The target, a helix-turn-helix protein from the Terrabacteria group: MESETLFYNRLNKLVKQSGKSYNQIERELDYPRNALANYKFGKTPSGTRLIELAEYFSVSPEYLIGNIENFNIKIVEGIFREFNFEQKVEMSNICRQWLQTSNKKRIF

The starting design, a 90-residue minibinder: SSPREEFEEIKEEVKELFREAIAKGKLSKKKENKIMLKAYALAEKLSPKQKKKFRKELIDAGMNEIKKSTDPDIRMTLLMALINFLAALL

Computed backbone of the complex, before any changes:
Amino acid sequence: MESETLFYNRLNKLVKQSGKSYNQIERELDYPRNALANYKFGKTPSGTRLIELAEYFSVSPEYLIGNIENFNIKIVEGIFREFNFEQKVEMSNICRQWLQTSNKKRIF
Amino acid sequence: SSPREEFEEIKEEVKELFREAIAKGKLSKKKENKIMLKAYALAEKLSPKQKKKFRKELIDAGMNEIKKSTDPDIRMTLLMALINFLAALL
Repeated sequence: MESETLFYNRLNKLVKQSGKSYNQIERELDYPRNALANYKFGKTPSGTRLIELAEYFSVSPEYLIGNIENFNIKIVEGIFREFNFEQKVEMSNICRQWLQTSNKKRIF
Repeated sequence: SSPREEFEEIKEEVKELFREAIAKGKLSKKKENKIMLKAYALAEKLSPKQKKKFRKELIDAGMNEIKKSTDPDIRMTLLMALINFLAALL
């Protein structure tokens, strides 16, 4: 038995709450037949579909991401390596300034 | 339109989104999502080499706009949005 992803579990919950069938939702989104059903078997959604489904169900893409969070961490690491030295310094300054402000807001 | 033209449109929309966020103190999630969808669609047409070139250009454009703000919350918000756009071009 294939293990279900957190993405599929959350998608399926939203579908059931909508009262619509998978086929009806696929038609409304102009998706191929079984496009949503195939996620039961562990298929990873494209970023395009993640955004479209989030908007269709009025939820955040972060809610739907589920088991792909670790993949996003590796993406961020790879992206960081593409910043040049001055850009890395600026990123560091942004993070540091943000942390200093967040601590002050917490005190409030 | 060509991939280069589509990318230039995305780059200009990112710059406009960032300028608006700096001026208003808040990032439009609707406009961010619209740009994300365009970036995903463009990425499907690109080679890995083209993606890397476009990511480099977008980093330069985005960071240049972020430098124009001194508000730490806006700067962090824009940096996170930039990273999301870059992830769409992987």

At the start, binder helices 3 and 4 cover a hydrophobic stretch of the target running from Ile75 to Trp98, with salt bridges to target Glu82, Glu90 and Lys105. Binder helix 2 rests on target Gly47, Thr48 and Ile51.

Structures and outcomes alike are computed: a prediction, not an experiment, settles each verdict. Every step makes substitutions in the best binder so far, called the reference, and is judged against it.

## Step 1: G25K, N64D, L90K

Q: Binder Gly25 and Asn64 have no lasting target contact, while Leu90 lies against target Ile75 and Ile79. What affinity change is expected from G25K, N64D and L90K together?

A: None to speak of, so the starting design remains the reference. Binder Lys90 rests on target Gly78 instead, Lys25 and Asp64 stay out of the interface, and binder Asp73 gains a hydrogen bond to target Trp98. The small gains and losses may cancel.

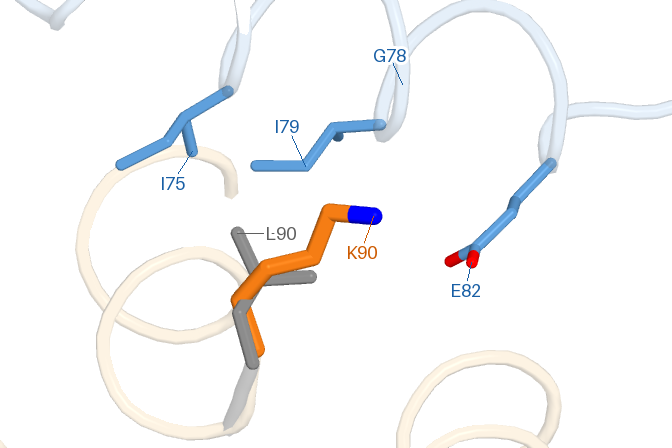
L90K near target Ile75, Gly78, Ile79 and Glu82, with the old binder overlaid on the new pose (old side chain gray, new one orange, target residues blue). In every panel, a dashed line is a polar contact in that particular model; a bond that most other predictions lack is treated as absent in the text.

## Step 2: E32F, A87G

Q: Binder Glu32, in helix 2, has no stable partner, and Ala87, in helix 4, only grazes target Ile75 and Ile79. With E32F and A87G, would the binder be predicted to hold on more firmly?

A: Yes, more firmly in the prediction, and this becomes the reference. The pose shifts: binder Phe32 meets target Ile68, and helix 2 settles against target Thr5 and Leu6. Binder Gly87 makes only glancing contacts. The ring may supply a hydrophobic anchor and the glycine extra room, but neither is tested alone.

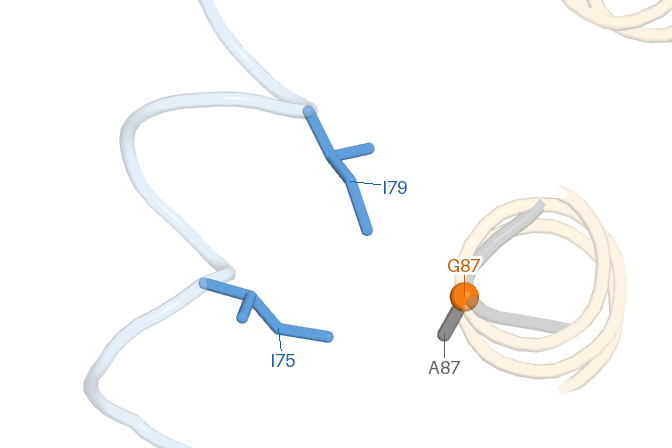
A87G beside target Ile75 and Ile79, with the old binder overlaid on the new pose.

## Step 3: L37S, M80V

Q: Binder Leu37 sits against target Glu4, Thr5 and Leu6, and binder Met80 against target Glu69 and Phe71. Do L37S and M80V hurt predicted binding?

A: Yes, predicted binding weakens, and both are discarded. Binder Ser37 only brushes target Asn9, Val80 keeps just target Phe71, and binder Tyr40 leaves target Lys13. Both new side chains are shorter and probably fill the interface less well.

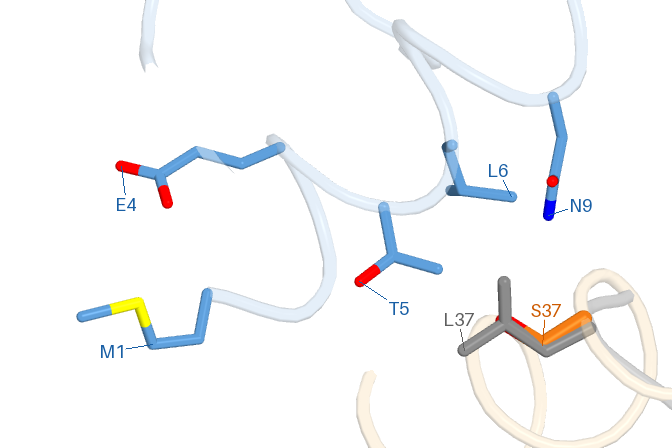
L37S among target Glu4, Thr5, Leu6 and Asn9.

## Step 4: L37K

Q: L37K alone puts a charge where the binder's leucine touches target Glu4, Thr5 and Leu6. Should it count as a predicted gain of binding?

A: No, it is a predicted loss, and the reference stands. Lys37 merely skims target Glu4 and Asn9, and binder Leu90 loses target Ile79. Lysine apparently gives up the packing without earning a salt bridge to the nearby glutamate.

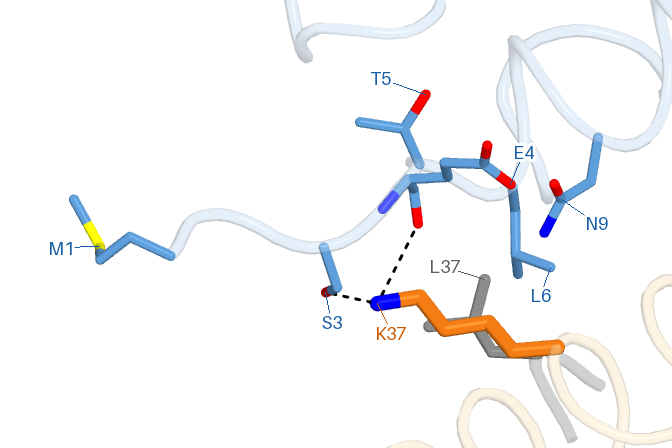
L37K among target Glu4, Thr5, Leu6 and Asn9.

## Step 5: L27S, F32Y, L90E

Q: Binder Leu27 and Phe32 both touch target Ile68. Binder Leu90 covers target Ile75 and Ile79, and its backbone hydrogen-bonds to target Lys13. How are L27S, F32Y and L90E expected to change affinity?

A: A decrease is expected, so none is kept. Binder Ser27 and Tyr32 come off the target, Glu90 scarcely reaches target Ile79, and helix 2 loses contacts with target Leu6 and Arg10. Each substitution adds polarity opposite hydrophobic side chains, a likely cause, though their shares cannot be separated.

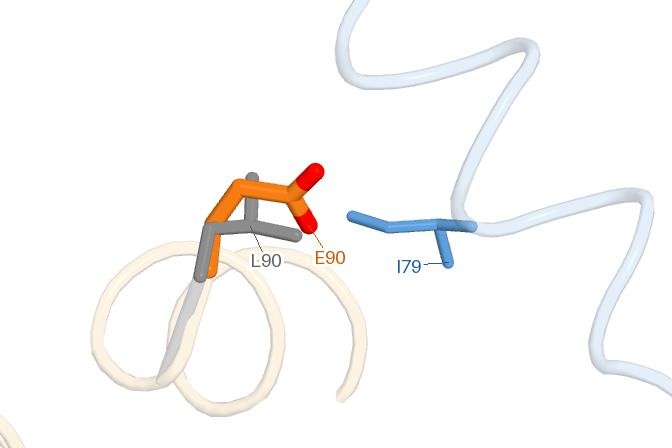
L90E beside target Ile79, with the old binder overlaid on the new pose.

## Step 6: E44D

Q: Binder Glu44, in helix 2, forms a salt bridge with target Lys16. Would E44D give a firmer modelled grip?

A: No, the modelled grip is about the same, and Glu44 stays. Aspartate makes the same bridge, presumably because the flexible lysine can reach either acid.

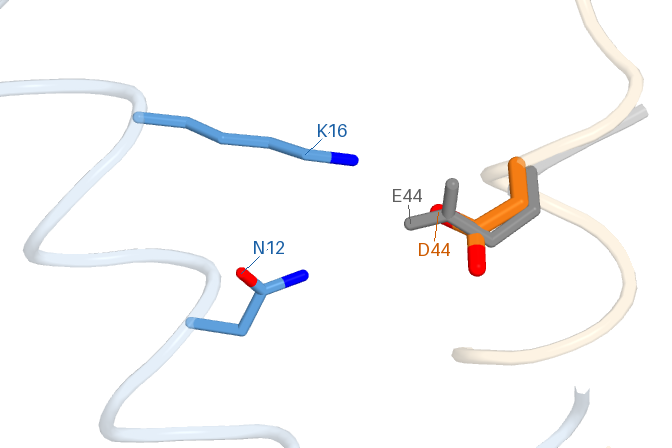
E44D near target Asn12 and Lys16.

## Step 7: L27V

Q: Leu27, in a binder loop, leans on target Ile68. Is L27V predicted to hurt binding?

A: No, predicted binding is essentially unchanged, and so the reference stands. Valine still touches target Ile68, and binder Asn84 gains a hydrogen bond to the backbone of target Asn70. A smaller hydrophobic side chain seems sufficient here.

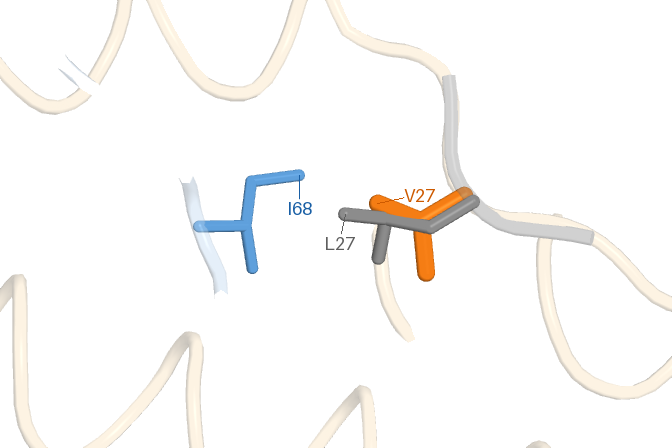
L27V beside target Ile68.

## Step 8: L82F, N84L

Q: In binder helix 4, Leu82 grazes target Phe83, while Asn84 hydrogen-bonds to target Arg10 and the backbone of target Ile68. Do L82F and N84L make a predicted gain-of-binding variant?

A: No, the predicted loss is large, and both are dropped. The variant has no reliable pose, so its contacts cannot be read. Leucine cannot make asparagine's hydrogen bonds, and phenylalanine may crowd its neighbors; either could be responsible.

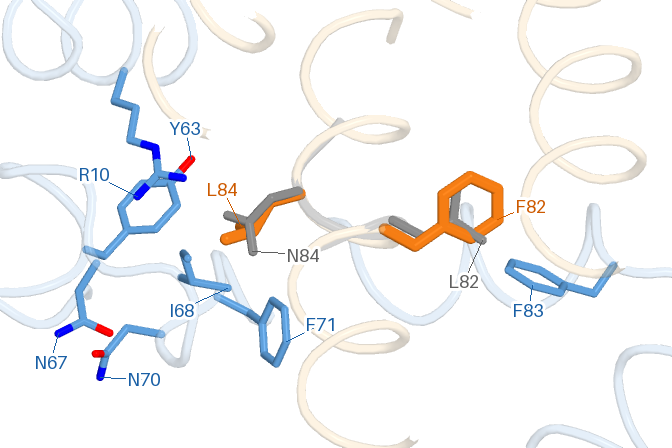
N84L and L82F overlaid on the earlier design's pose, near target Arg10, Ile68, Phe71 and Phe83.

## Step 9: L37N

Q: L37N replaces the binder leucine lying on target Glu4, Thr5 and Leu6 with an amide of similar size. What is the expected affinity change?

A: An increase is predicted, and Asn37 joins the reference. It stays against target Thr5 and Leu6 while adding hydrogen bonds to target Asn9 and the Leu6 backbone. Binder Lys29 also engages target Gly66 and Ile68, although binder Asn33 leaves target Leu6. Asparagine seems to combine fit with hydrogen bonding, where serine was probably too short and lysine too long.

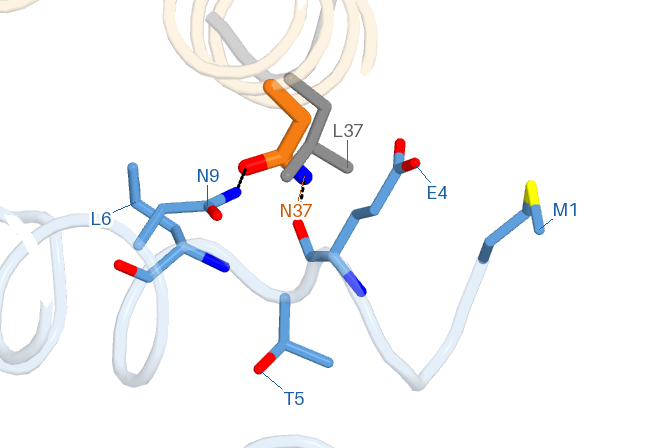
L37N among target Glu4, Thr5, Leu6 and Asn9.

## Step 10: M36Y

Q: Binder Met36, in helix 2, rests on target Leu6. If the binder carried M36Y, would it be expected to hold the target more firmly?

A: No, far less firmly by prediction, so Met36 stays. Tyr36 touches target Leu6 and Arg10, and some contacts appear elsewhere. However, binder Lys29 loses target Gly66 and Ile68, and binder Asn37 loses its bond to the target Leu6 backbone. The bulky ring probably displaces these neighbors.

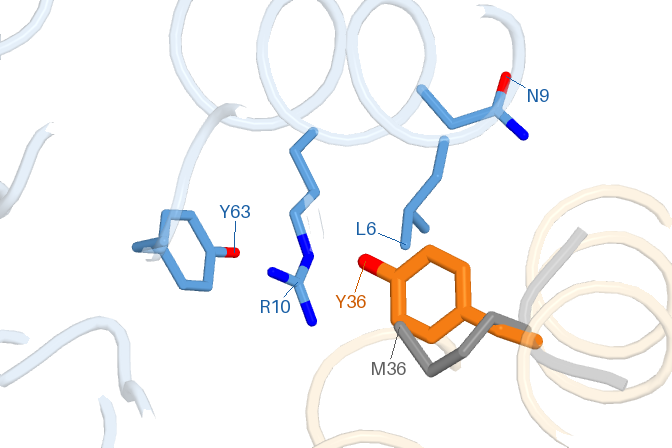
M36Y near target Leu6, Asn9, Arg10 and Tyr63.

## Step 11: L90K

Q: Leu90, the binder's terminal residue, lies on target Ile75 and Ile79, with its backbone bonded to target Lys13. Does L90K on its own hurt computed binding?

A: No, it improves computed binding and is carried forward. Lys90 keeps those contacts and adds target Gly78, plausibly using its long hydrocarbon stem. The variant containing it in step 1 was neutral, but that came before the pose shift and included other substitutions, so context appears to matter.

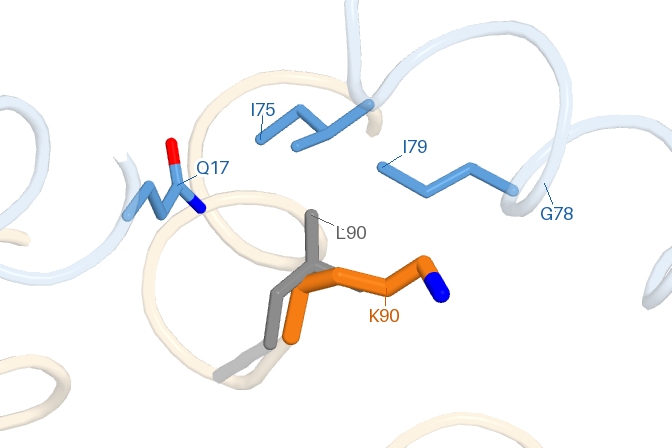
L90K near target Gln17, Ile75, Gly78 and Ile79.

## Step 12: R75K

Q: Binder Arg75, in helix 4, forms a salt bridge with target Glu90, touches target Ile94 and hydrogen-bonds to target Gln97. Should R75K be considered a predicted gain of binding?

A: No, it is predicted to be neutral and is not adopted here. Lysine keeps the bridge and the packing but loses the hydrogen bond, which therefore seems dispensable.

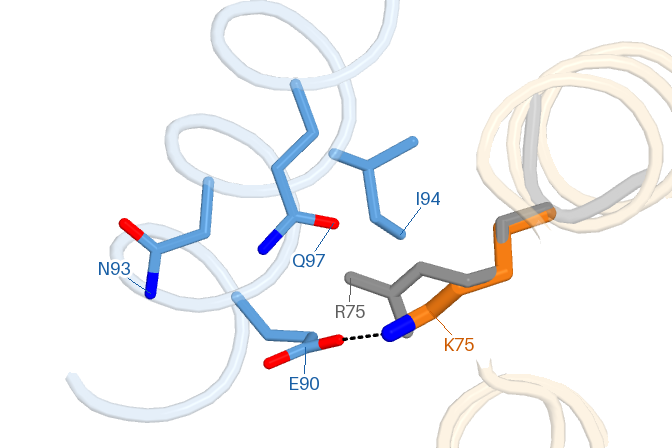
R75K near target Glu90, Asn93, Ile94 and Gln97.

## Step 13: E44D

Q: Binder Glu44 still pairs with target Lys16. What affinity change is expected from E44D now that the reference carries Asn37 and Lys90?

A: Again, hardly any is predicted, and Glu44 remains. The salt bridge survives, though binder Lys90 slips off target Ile79. The acid's length appears to matter little.

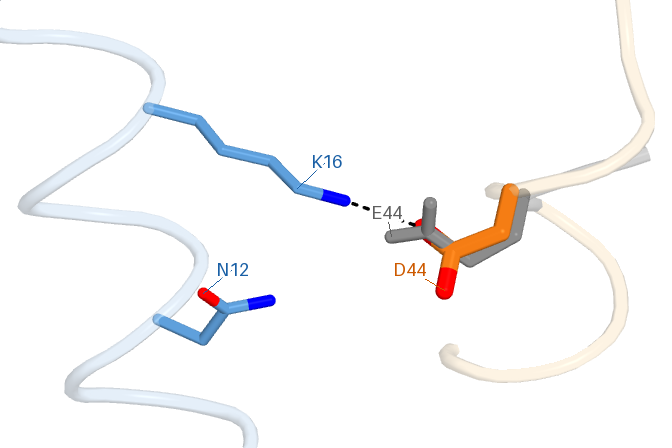
E44D beside target Asn12 and Lys16.

## Step 14: Y40Q, E44Y, D73Y

Q: Binder Tyr40 spreads across target Leu6, Asn9, Arg10 and Lys13. Binder Glu44 and Asp73 form salt bridges with target Lys16 and Lys105, respectively. Would Y40Q, E44Y and D73Y tighten the predicted hold?

A: No, the predicted hold is much weaker, and the reference stands. The pose shifts, Gln40 and Tyr44 find no lasting partner, and Tyr73 only brushes target Trp98. Binder Lys29 and Phe32 also leave target Ile68. Removing a broad aromatic contact along with both acids probably unseats the binder, but no single substitution can be blamed.

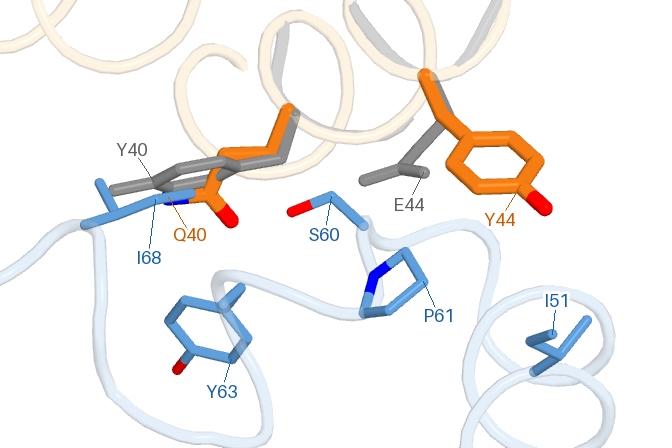
Y40Q and E44Y with target Ile51, Ser60, Pro61, Tyr63 and Ile68, the old binder overlaid on the new pose.

## Step 15: N37K

Q: Binder Asn37 now hydrogen-bonds to target Glu2, Asn9 and the Glu2 and Leu6 backbones, while nestling against target Thr5 and Leu6. Does N37K hurt modelled binding?

A: Yes, modelled binding falls sharply, so Asn37 stays. No dependable pose emerges. As step 4 also suggests, a long, charged side chain seems to fit poorly here, and lysine cannot both donate and accept hydrogen bonds as an amide does.

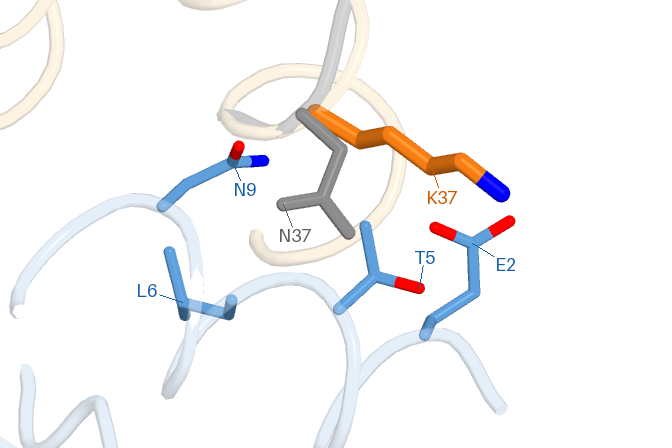
N37K overlaid on the earlier design's pose, among target Glu2, Thr5, Leu6 and Asn9.

## Step 16: K34E, D60E, I83T

Q: Binder Lys34 touches target Glu2, Asp60 hydrogen-bonds to target Gln87, and Ile83 lies against target Phe71. Do K34E, D60E and I83T amount to a predicted gain?

A: No, they bring a large predicted loss of binding and are discarded. Glu34 puts a negative charge beside target Glu2, Glu60 loses the hydrogen bond, and Thr83 still meets target Phe71. Binder Lys29, Asn37 and Asn84 also lose packing. Charge repulsion, the lost bond and a smaller hydrophobic surface could all contribute.

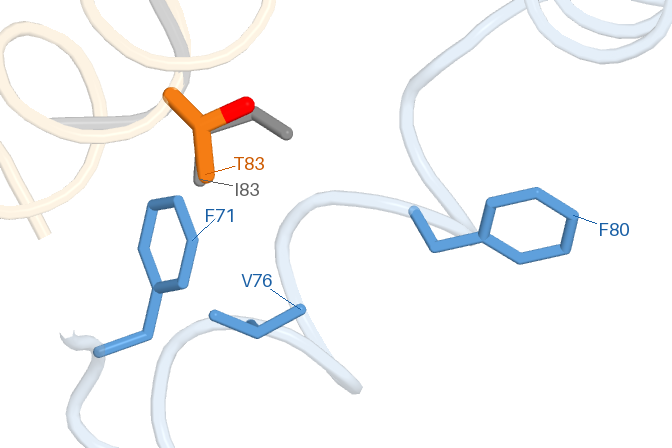
I83T near target Phe71, Val76 and Phe80.

## Step 17: K67R

Q: Binder Lys67, in helix 3, just reaches target Glu90. What is the expected affinity change for K67R?

A: Essentially none is expected, and Lys67 stays. Arg67 forms a salt bridge with target Glu90, but binder Arg75 loses its own bridge to that residue. The acid apparently just changes partners.

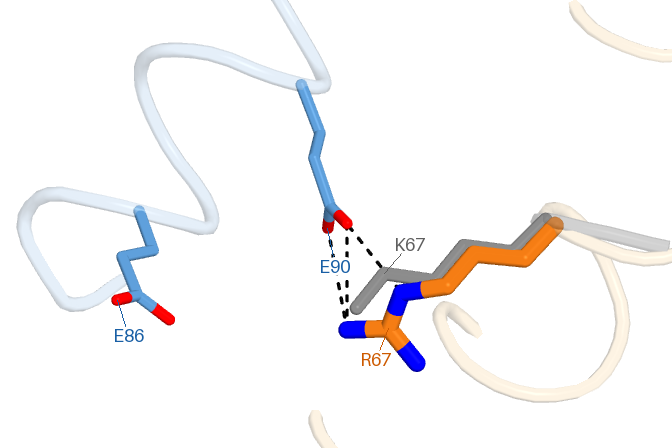
K67R near target Glu86 and Glu90.

## Step 18: L86A

Q: Binder Leu86, in helix 4, contacts target Ile79 and Phe83. With L86A, would the modelled binder hold on more firmly?

A: No, it is predicted to hold less firmly, so Leu86 stays. Alanine reaches only target Ile79. Binder Leu79 picks up target Phe83, but contacts with target Phe71, Ile75 and Glu82 are lost elsewhere. This hydrophobic patch probably needs leucine's bulk.

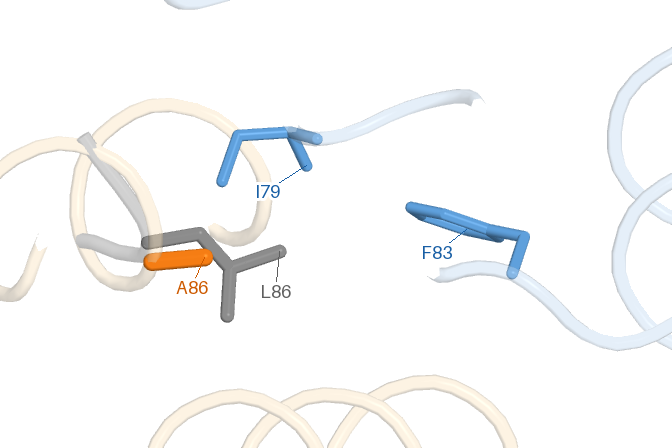
L86A beside target Ile79 and Phe83.

## Step 19: I59R, R75K, T77A

Q: Binder Ile59, in helix 3, rests on target Glu82 and Phe83. Binder Arg75 contacts target Glu90, Ile94 and Gln97, and binder Thr77 grazes target Ile68. Do I59R, R75K and T77A hurt predicted binding?

A: No, predicted binding improves, and all three enter the reference. Arg59 keeps the packing and adds a salt bridge to target Glu82 and a hydrogen bond to its backbone. Ala77 meets target Ile107 and Phe108, and binder Leu27 pairs backbone to backbone with target Ile107, though binder Asp73 loses its bridge to target Lys105. Binder Lys75 behaves as in step 12, where it was neutral, so the gain probably comes from I59R, T77A or both.

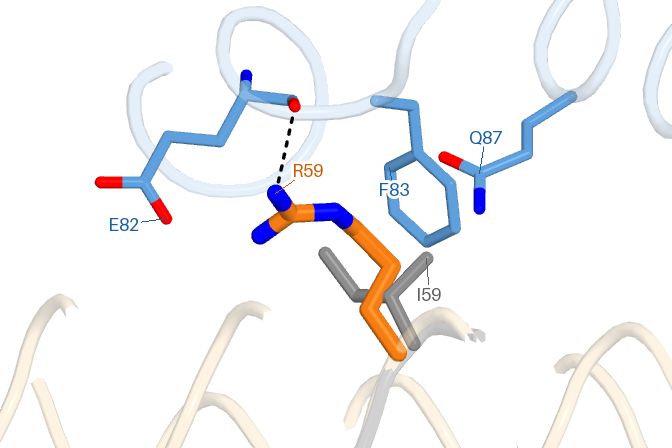
I59R near target Glu82, Phe83 and Gln87.

## The resulting design

The best design carries E32F, L37N, I59R, R75K, T77A, A87G and L90K. It is predicted to bind far better than the start, and its interface is modelled with confidence.

Its sequence: SSPREEFEEIKEEVKELFREAIAKGKLSKKKFNKIMNKAYALAEKLSPKQKKKFRKELRDAGMNEIKKSTDPDIKMALLMALINFLGALK

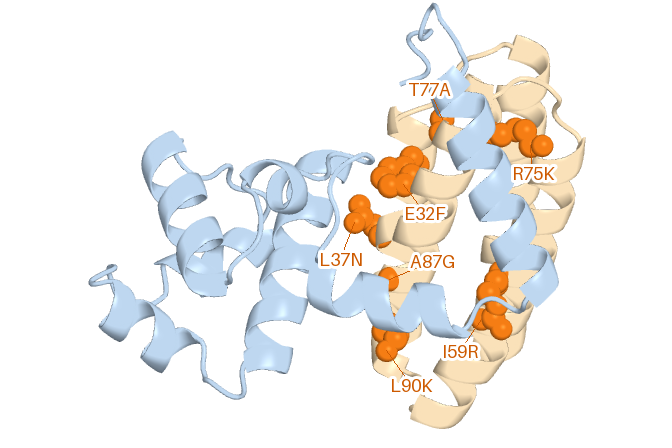
The whole final complex, with the target pale blue, the binder pale orange and side chains that differ from the start as orange spheres.

## What this target wants

Along the target's first helix, the predictions favor a compact amide at binder position 37, flanked by Met36 and Tyr40 over target Leu6. Either acid at binder position 44 serves target Lys16.

On the target's hydrophobic face, they favor a full-sized leucine at binder position 86, alongside binder Met76, Leu79, Met80 and Ile83, with lysine at the terminal position 90. Either arginine or lysine at binder position 75 pairs with target Glu90.

Other preferences rest on combined substitutions and are less certain: binder Phe32 against target Ile68, binder Asn84 bonded to target Arg10, binder Arg59 opposite target Glu82, and small residues at binder positions 77 and 87.

In the binder, the predictions disfavor lysine at 37, tyrosine at 36 and alanine at 86. More tentatively, they argue against an acid beside target Glu2, and against making the binder's hydrophobic contacts with target Ile68 and Phe71 more polar.